A histidine sits where a strand gives way to a loop on Beta-Ig-H3/fasciclin from Streptomyces, in a site that also holds a leucine, a phenylalanine and several charged side chains. This site was the target for a series of nanobody variants. All structures here were computed, and each effect on binding was a judgement drawn from a modelled interface, with nothing measured.

Target sequence: MLTLARLARLGLAVGAAAVLAAGLSTSAQAATGALRYFSISGQEFRITNPSDNVCINLQVRPDLIANQTDKTMSVYSGADCTAFVLNLEPGRSVAHIGGPRSVRFIG

Starting nanobody: QLQLVESGGGLVQAGGSMRLSCAASGSISGYIMGWHRQAPGKQRELVAAIPGTRTIADDSVKGRFTISRDNTKNTVYLQMNSLKVEDTAVYYCARSNGRGGYPDYWGQGTQVTVSS

Residues are numbered sequentially along each chain, without an antibody scheme. Each step made one swap in the baseline, the best nanobody up to that point.

The first step was S96R in CDR3, where the serine had only grazed the target's I40, D63 and H96. The swap was predicted to weaken binding and was set aside. Arginine pressed against the same residues and formed a salt bridge with D63, but the cost of confining a long, charged side chain may have exceeded the return.

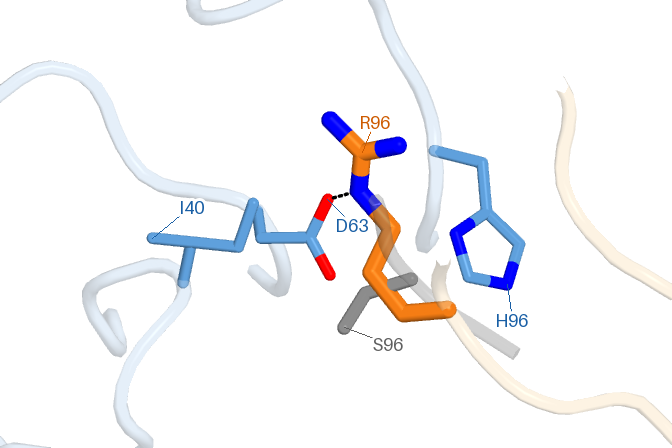
S96R beside target I40, D63 and H96, with the old side chain in gray, the new one in orange and the target's residues in blue. The close-ups each come from a single predicted structure, whose polar contacts are dashed; the text follows the consensus of the predictions, so the two can differ.

D104A, also in CDR3, replaced an aspartate that lay against the target's H96, hydrogen-bonded to it and sat close to the target's D63. Binding was predicted to improve greatly, and this variant became the baseline. Alanine gave up the hydrogen bond but still rested on H96. Relief of the repulsion between neighbouring carboxylates probably mattered more than the lost bond.

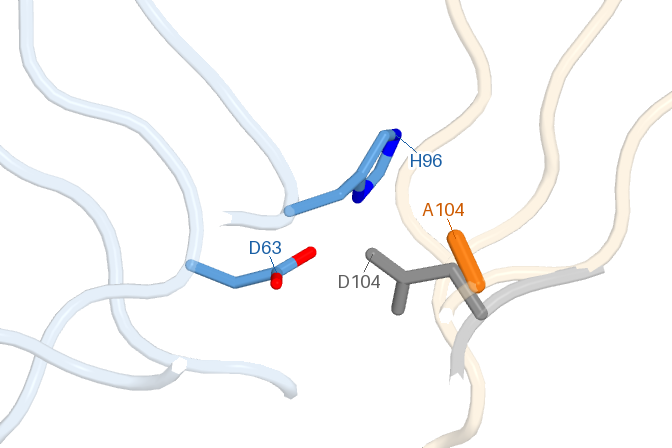
D104A with target D63 and H96.

In CDR2, R54L exchanged an arginine that formed a salt bridge with the target's E44. This was predicted to impair binding, so arginine stayed. Leucine made only glancing contact with the target's R36, F38 and E44, apparently too little to make up for the charge pair.

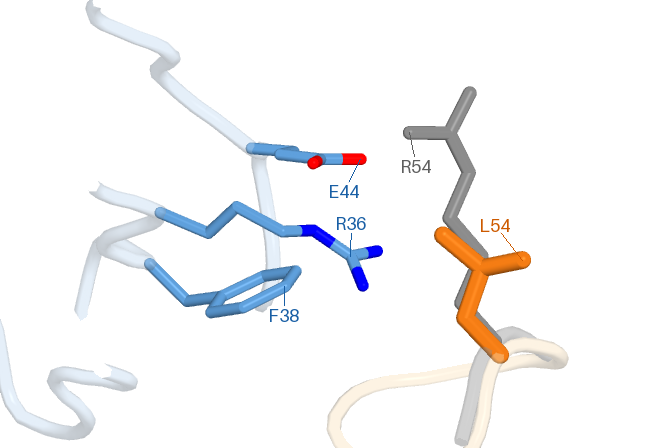
R54L with target R36, F38 and E44.

D58Y altered another charged CDR2 residue, an aspartate that lay along the target's R92 and was salt-bridged to it. The swap was predicted to weaken binding severely and was dropped. The variant could not be placed reliably on the target, so its contacts were unknown. Loss of the charge pair, the bulk of the ring or both could have been responsible.

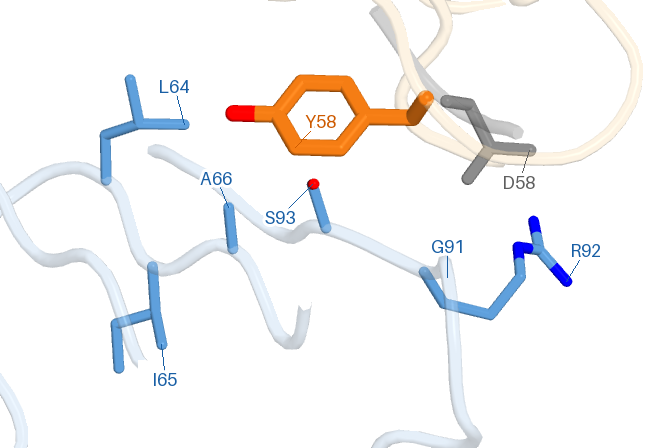
D58Y laid onto the earlier design's pose, near target L64, A66, G91, R92 and S93.

I56M changed a CDR2 isoleucine seated on the target's F38 and A66. Binding was predicted to weaken, and the baseline stood. Methionine kept those contacts and also reached the target's L64, so the contacts alone did not explain the result. A flexible chain may have cost more to hold in place than the stiffer, branched isoleucine.

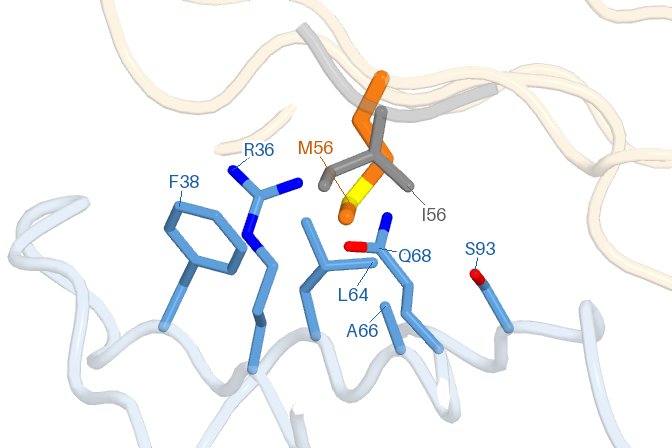
I56M among target residues including F38, L64 and A66.

P103S replaced a CDR3 proline that had no lasting contact with the target. It was predicted to strengthen binding and was carried forward with D104A. Serine itself only brushed the target's H96, but the neighbouring binder residue Y102 now settled against the target's I40, R61 and P62, while the binder's L46 lost contact with target A95. Freeing the backbone from the proline ring probably let the loop present its tyrosine better.

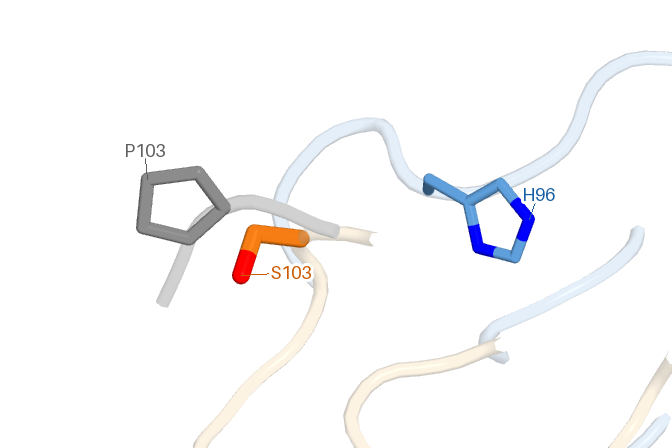
P103S with target H96.

At the same position, S103F put an aromatic ring in place of the serine that skimmed the target's H96. This was predicted to impair binding badly, and serine was retained. No dependable arrangement of the complex emerged. Together with the proline result, this suggested that the position suited a residue that was both small and unconstrained.

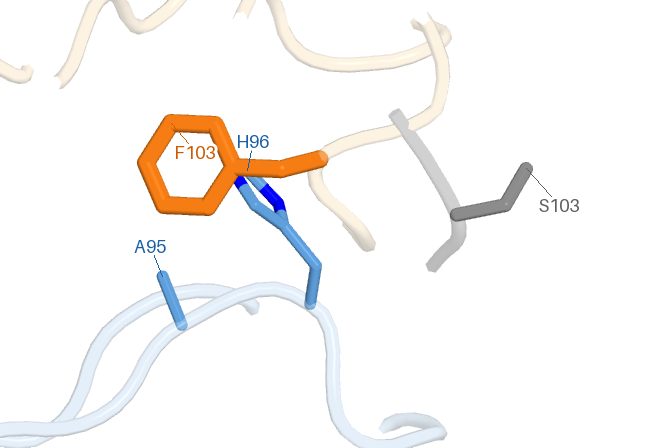
S103F superimposed on the earlier design's pose, with target A95 and H96.

A104Q lengthened the side chain that rested on the target's H96. Binding was predicted to stay about the same, and the baseline kept alanine. Glutamine also lay against H96. The binder's H36 gained contact with target A95 and a hydrogen bond to H96, and binder I32 gained a backbone hydrogen bond to H96, while binder Y102 lost target P62. The position evidently had room for a longer neutral chain, which supported charge as the likely trouble with aspartate.

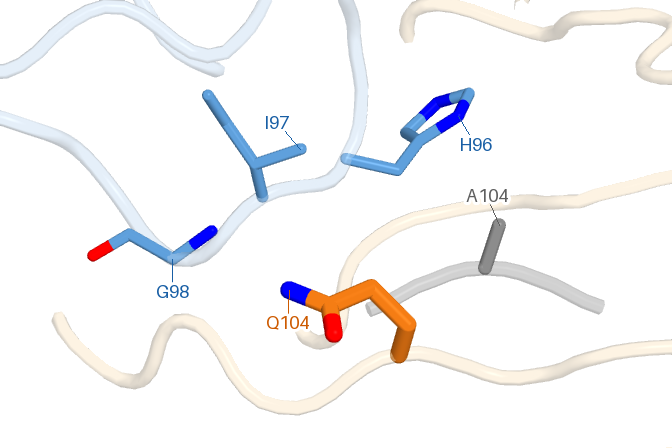
A104Q with target H96, I97 and G98.

In CDR1, I32P replaced an isoleucine that covered the target's G42, D63 and L64. The swap was predicted to weaken binding and was not kept. Proline touched the target's I40 instead, and binder S96 gained a hydrogen bond to D63, but the binder's A49 and P51 both came away from L64. Poorer coverage of that target leucine was the likely cost.

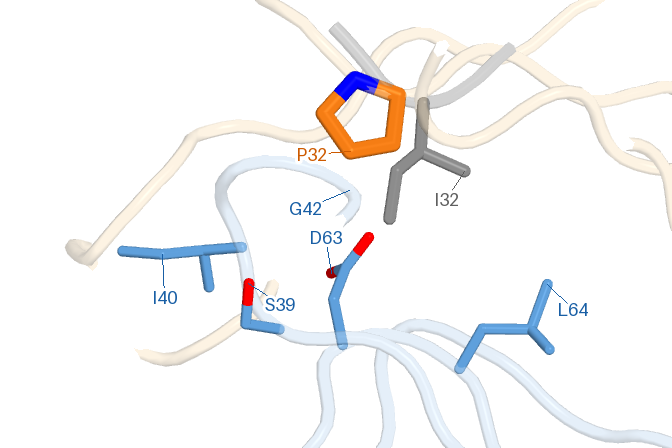
I32P with target S39, I40, G42, D63 and L64.

A104H brought an imidazole ring to the spot where alanine met the target's H96. Binding was predicted to weaken sharply, so alanine remained. The new histidine kept that contact and hydrogen-bonded to target D63 and the backbone of H96. Elsewhere, the binder's I32, L46 and I56 gained contacts with target H96, A95 and L64 respectively, but I32 left L64, and binder Y102 lost target I40 and P62. A rigid ring may have displaced its neighbours where flexible glutamine could adapt.

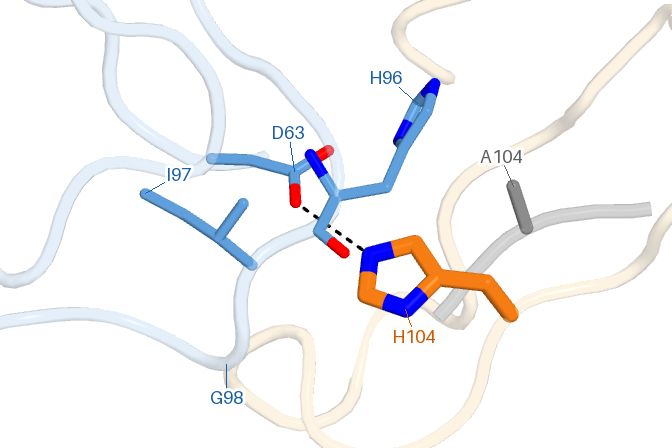
A104H with target D63, H96, I97 and G98.

I32R placed a positive charge where isoleucine had lain over the target's G42, D63 and L64. It was predicted to impair binding severely and was discarded. Arginine stayed against D63 and L64, formed a salt bridge with D63 and hydrogen-bonded to target H96. Binder I56 reached L64 and binder D58 bonded to the backbone of target S93, although binder A49 lost L64. These contacts hardly accounted for so large a decline; stripping water from a bulky charged group was one possible cost.

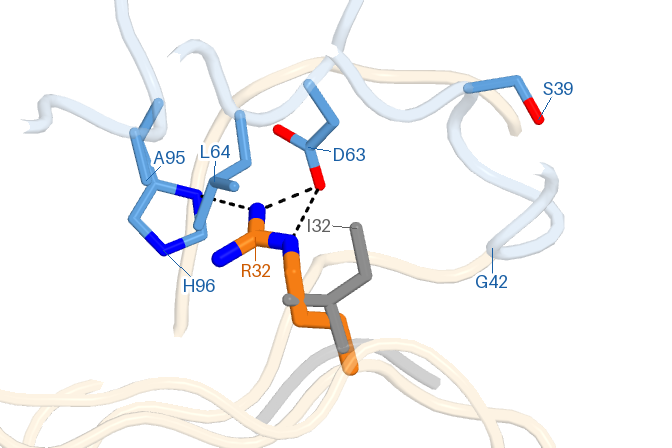
I32R among target residues including G42, D63, L64 and H96.

P51M exchanged a CDR2 proline that spanned the target's F38 and L64. This step was predicted to weaken binding, leaving the baseline as it was. Methionine held only F38, and binder A49 also lost L64, although binder L46 moved into contact with it. The compact proline ring seemed the better fit for this hydrophobic surface.

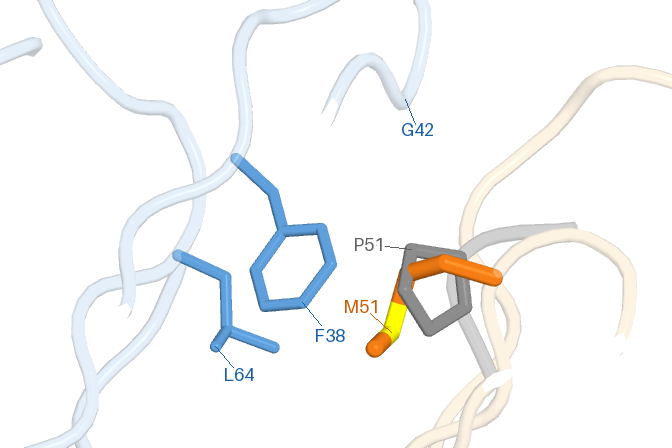
P51M with target F38, G42 and L64.

I32E set a negative charge in place of the isoleucine on the target's G42, D63 and L64. Binding was predicted to weaken greatly, and isoleucine stayed. The modelling gave no trustworthy placement for this variant. A carboxylate beside D63 would plausibly have been repelled, and the swaps at this position together pointed to a preference for a nonpolar side chain on an ordinary backbone.

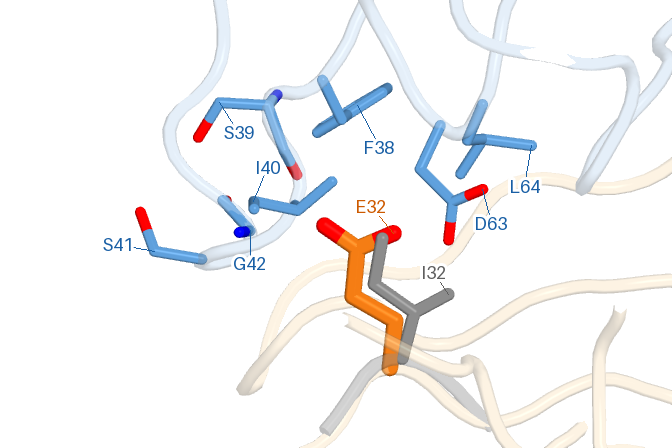
I32E laid onto the earlier design's pose, near target residues including F38, G42, D63 and L64.

A57Y enlarged a CDR2 alanine that made no consistent contact with the target. The swap was predicted to improve binding and joined D104A and P103S in the baseline. Tyrosine came only lightly against the target's G91, and binder L46 lost target V94, so the contacts offered no clear explanation. The ring may have steadied the segment carrying the binder's I56 and D58.

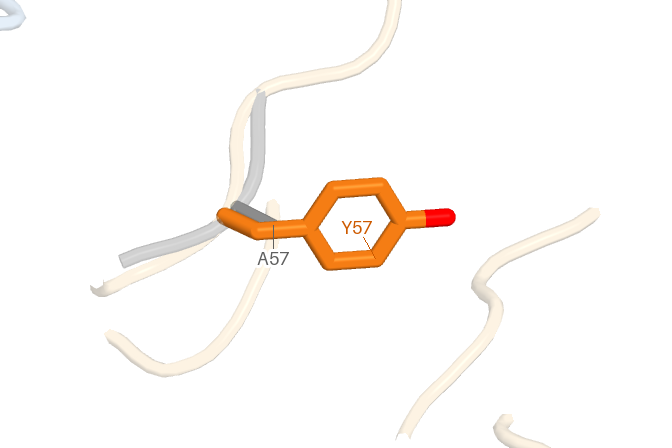
A57Y, with no target residue close enough to be drawn.

A49T added a branch and a hydroxyl to a CDR2 alanine that sat on the target's L64. It was predicted to impair binding and was passed over. Threonine still touched L64 and binder L46 regained target V94, but binder I32 lost L64, and binder R54 came near the like charges of target R36 and R46. The added bulk probably nudged the surrounding interface out of register.

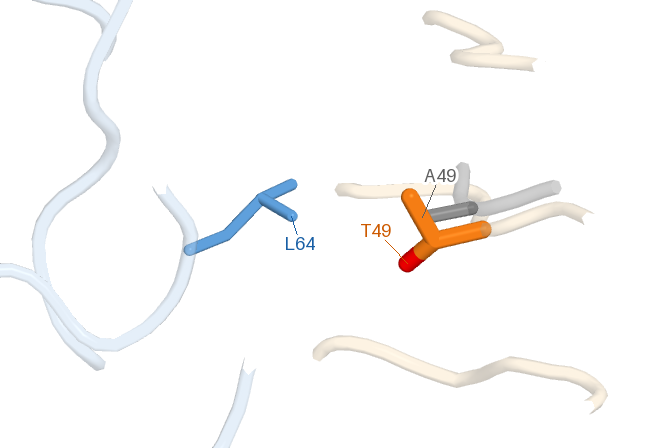
A49T with target L64.

A49I gave the same alanine, against target L64, a larger and wholly nonpolar replacement. Binding was predicted to weaken drastically, and alanine was again retained. The position of the nanobody on the target was too uncertain for contacts to be read. Since polar and nonpolar branched residues both fared poorly, lack of space was the simplest inference.

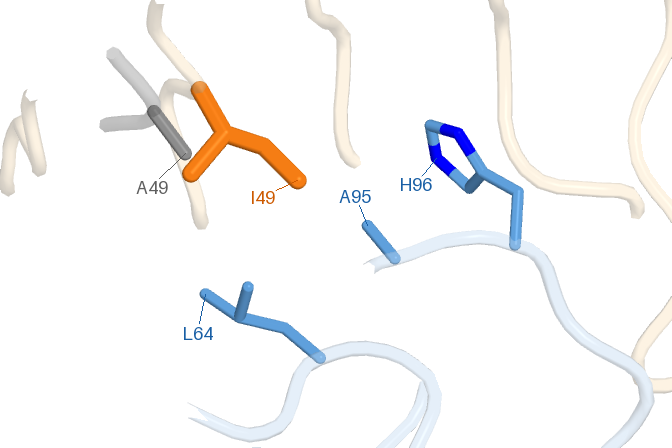
A49I superimposed on the earlier design's pose, with target L64, A95 and H96.

Y102E replaced the CDR3 tyrosine that lay across the target's loop residues I40, R61, P62, D63, G98 and G99. This was predicted to impair binding, and tyrosine was kept. Glutamate found no stable contact, although the binder's I32, L46 and I56 picked up target D63, V94 and L64 respectively. A broad ring likely suited these loops better than an acid, which formed no lasting pair with R61 and may have been repelled by D63.

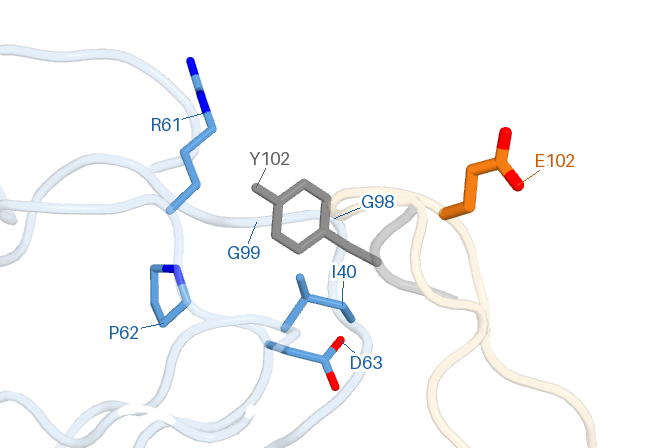
Y102E with target I40, R61, P62, D63, G98 and G99.

The best design of the series carried P103S, D104A and A57Y. It was predicted to bind far better than the starting nanobody, and its interface was modelled with confidence.

Final nanobody: QLQLVESGGGLVQAGGSMRLSCAASGSISGYIMGWHRQAPGKQRELVAAIPGTRTIYDDSVKGRFTISRDNTKNTVYLQMNSLKVEDTAVYYCARSNGRGGYSAYWGQGTQVTVSS

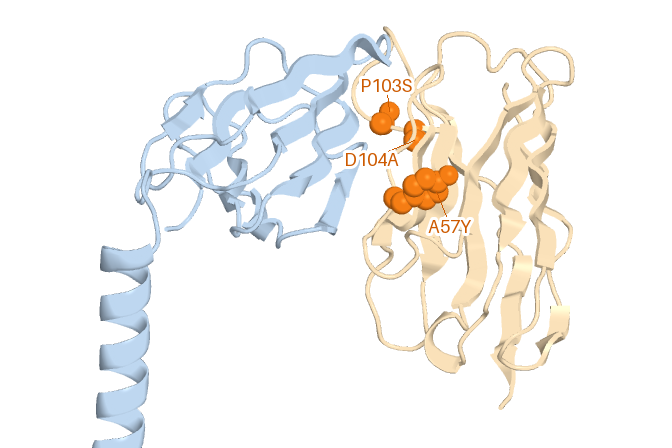
The whole final complex, with the target in pale blue, the binder in pale orange and the side chains that differ from the start as orange spheres.

The predictions favored a binder that met the target's F38 and L64 with closely fitted nonpolar residues: isoleucine at 32 and 56, proline at 51 and a small alanine at 49. Around that patch they favored keeping the charge pairs of binder R54 with target E44 and binder D58 with target R92. In CDR3 they favored tyrosine at 102 across the target's loops, a small, unconstrained serine at 103, and neutral alanine or glutamine at 104 against target H96. Tyrosine was preferred to alanine at binder position 57, for reasons that stayed unclear. The framework's E45, L46, D59 and W106 met target R92, S93, G91 and H96 respectively, but were never varied.

The changes that the predictions disfavored in the binder were an acid or a histidine at 104, an acid at 102, a charge or a proline at 32, added bulk at 49, a ring at 103, and methionine at 51 or 56. Nor did they reward pairing the target's D63 with an arginine at 32 or 96. On this surface, a new salt bridge or hydrogen bond appeared to count for less than a side chain that fitted without disturbing its neighbours.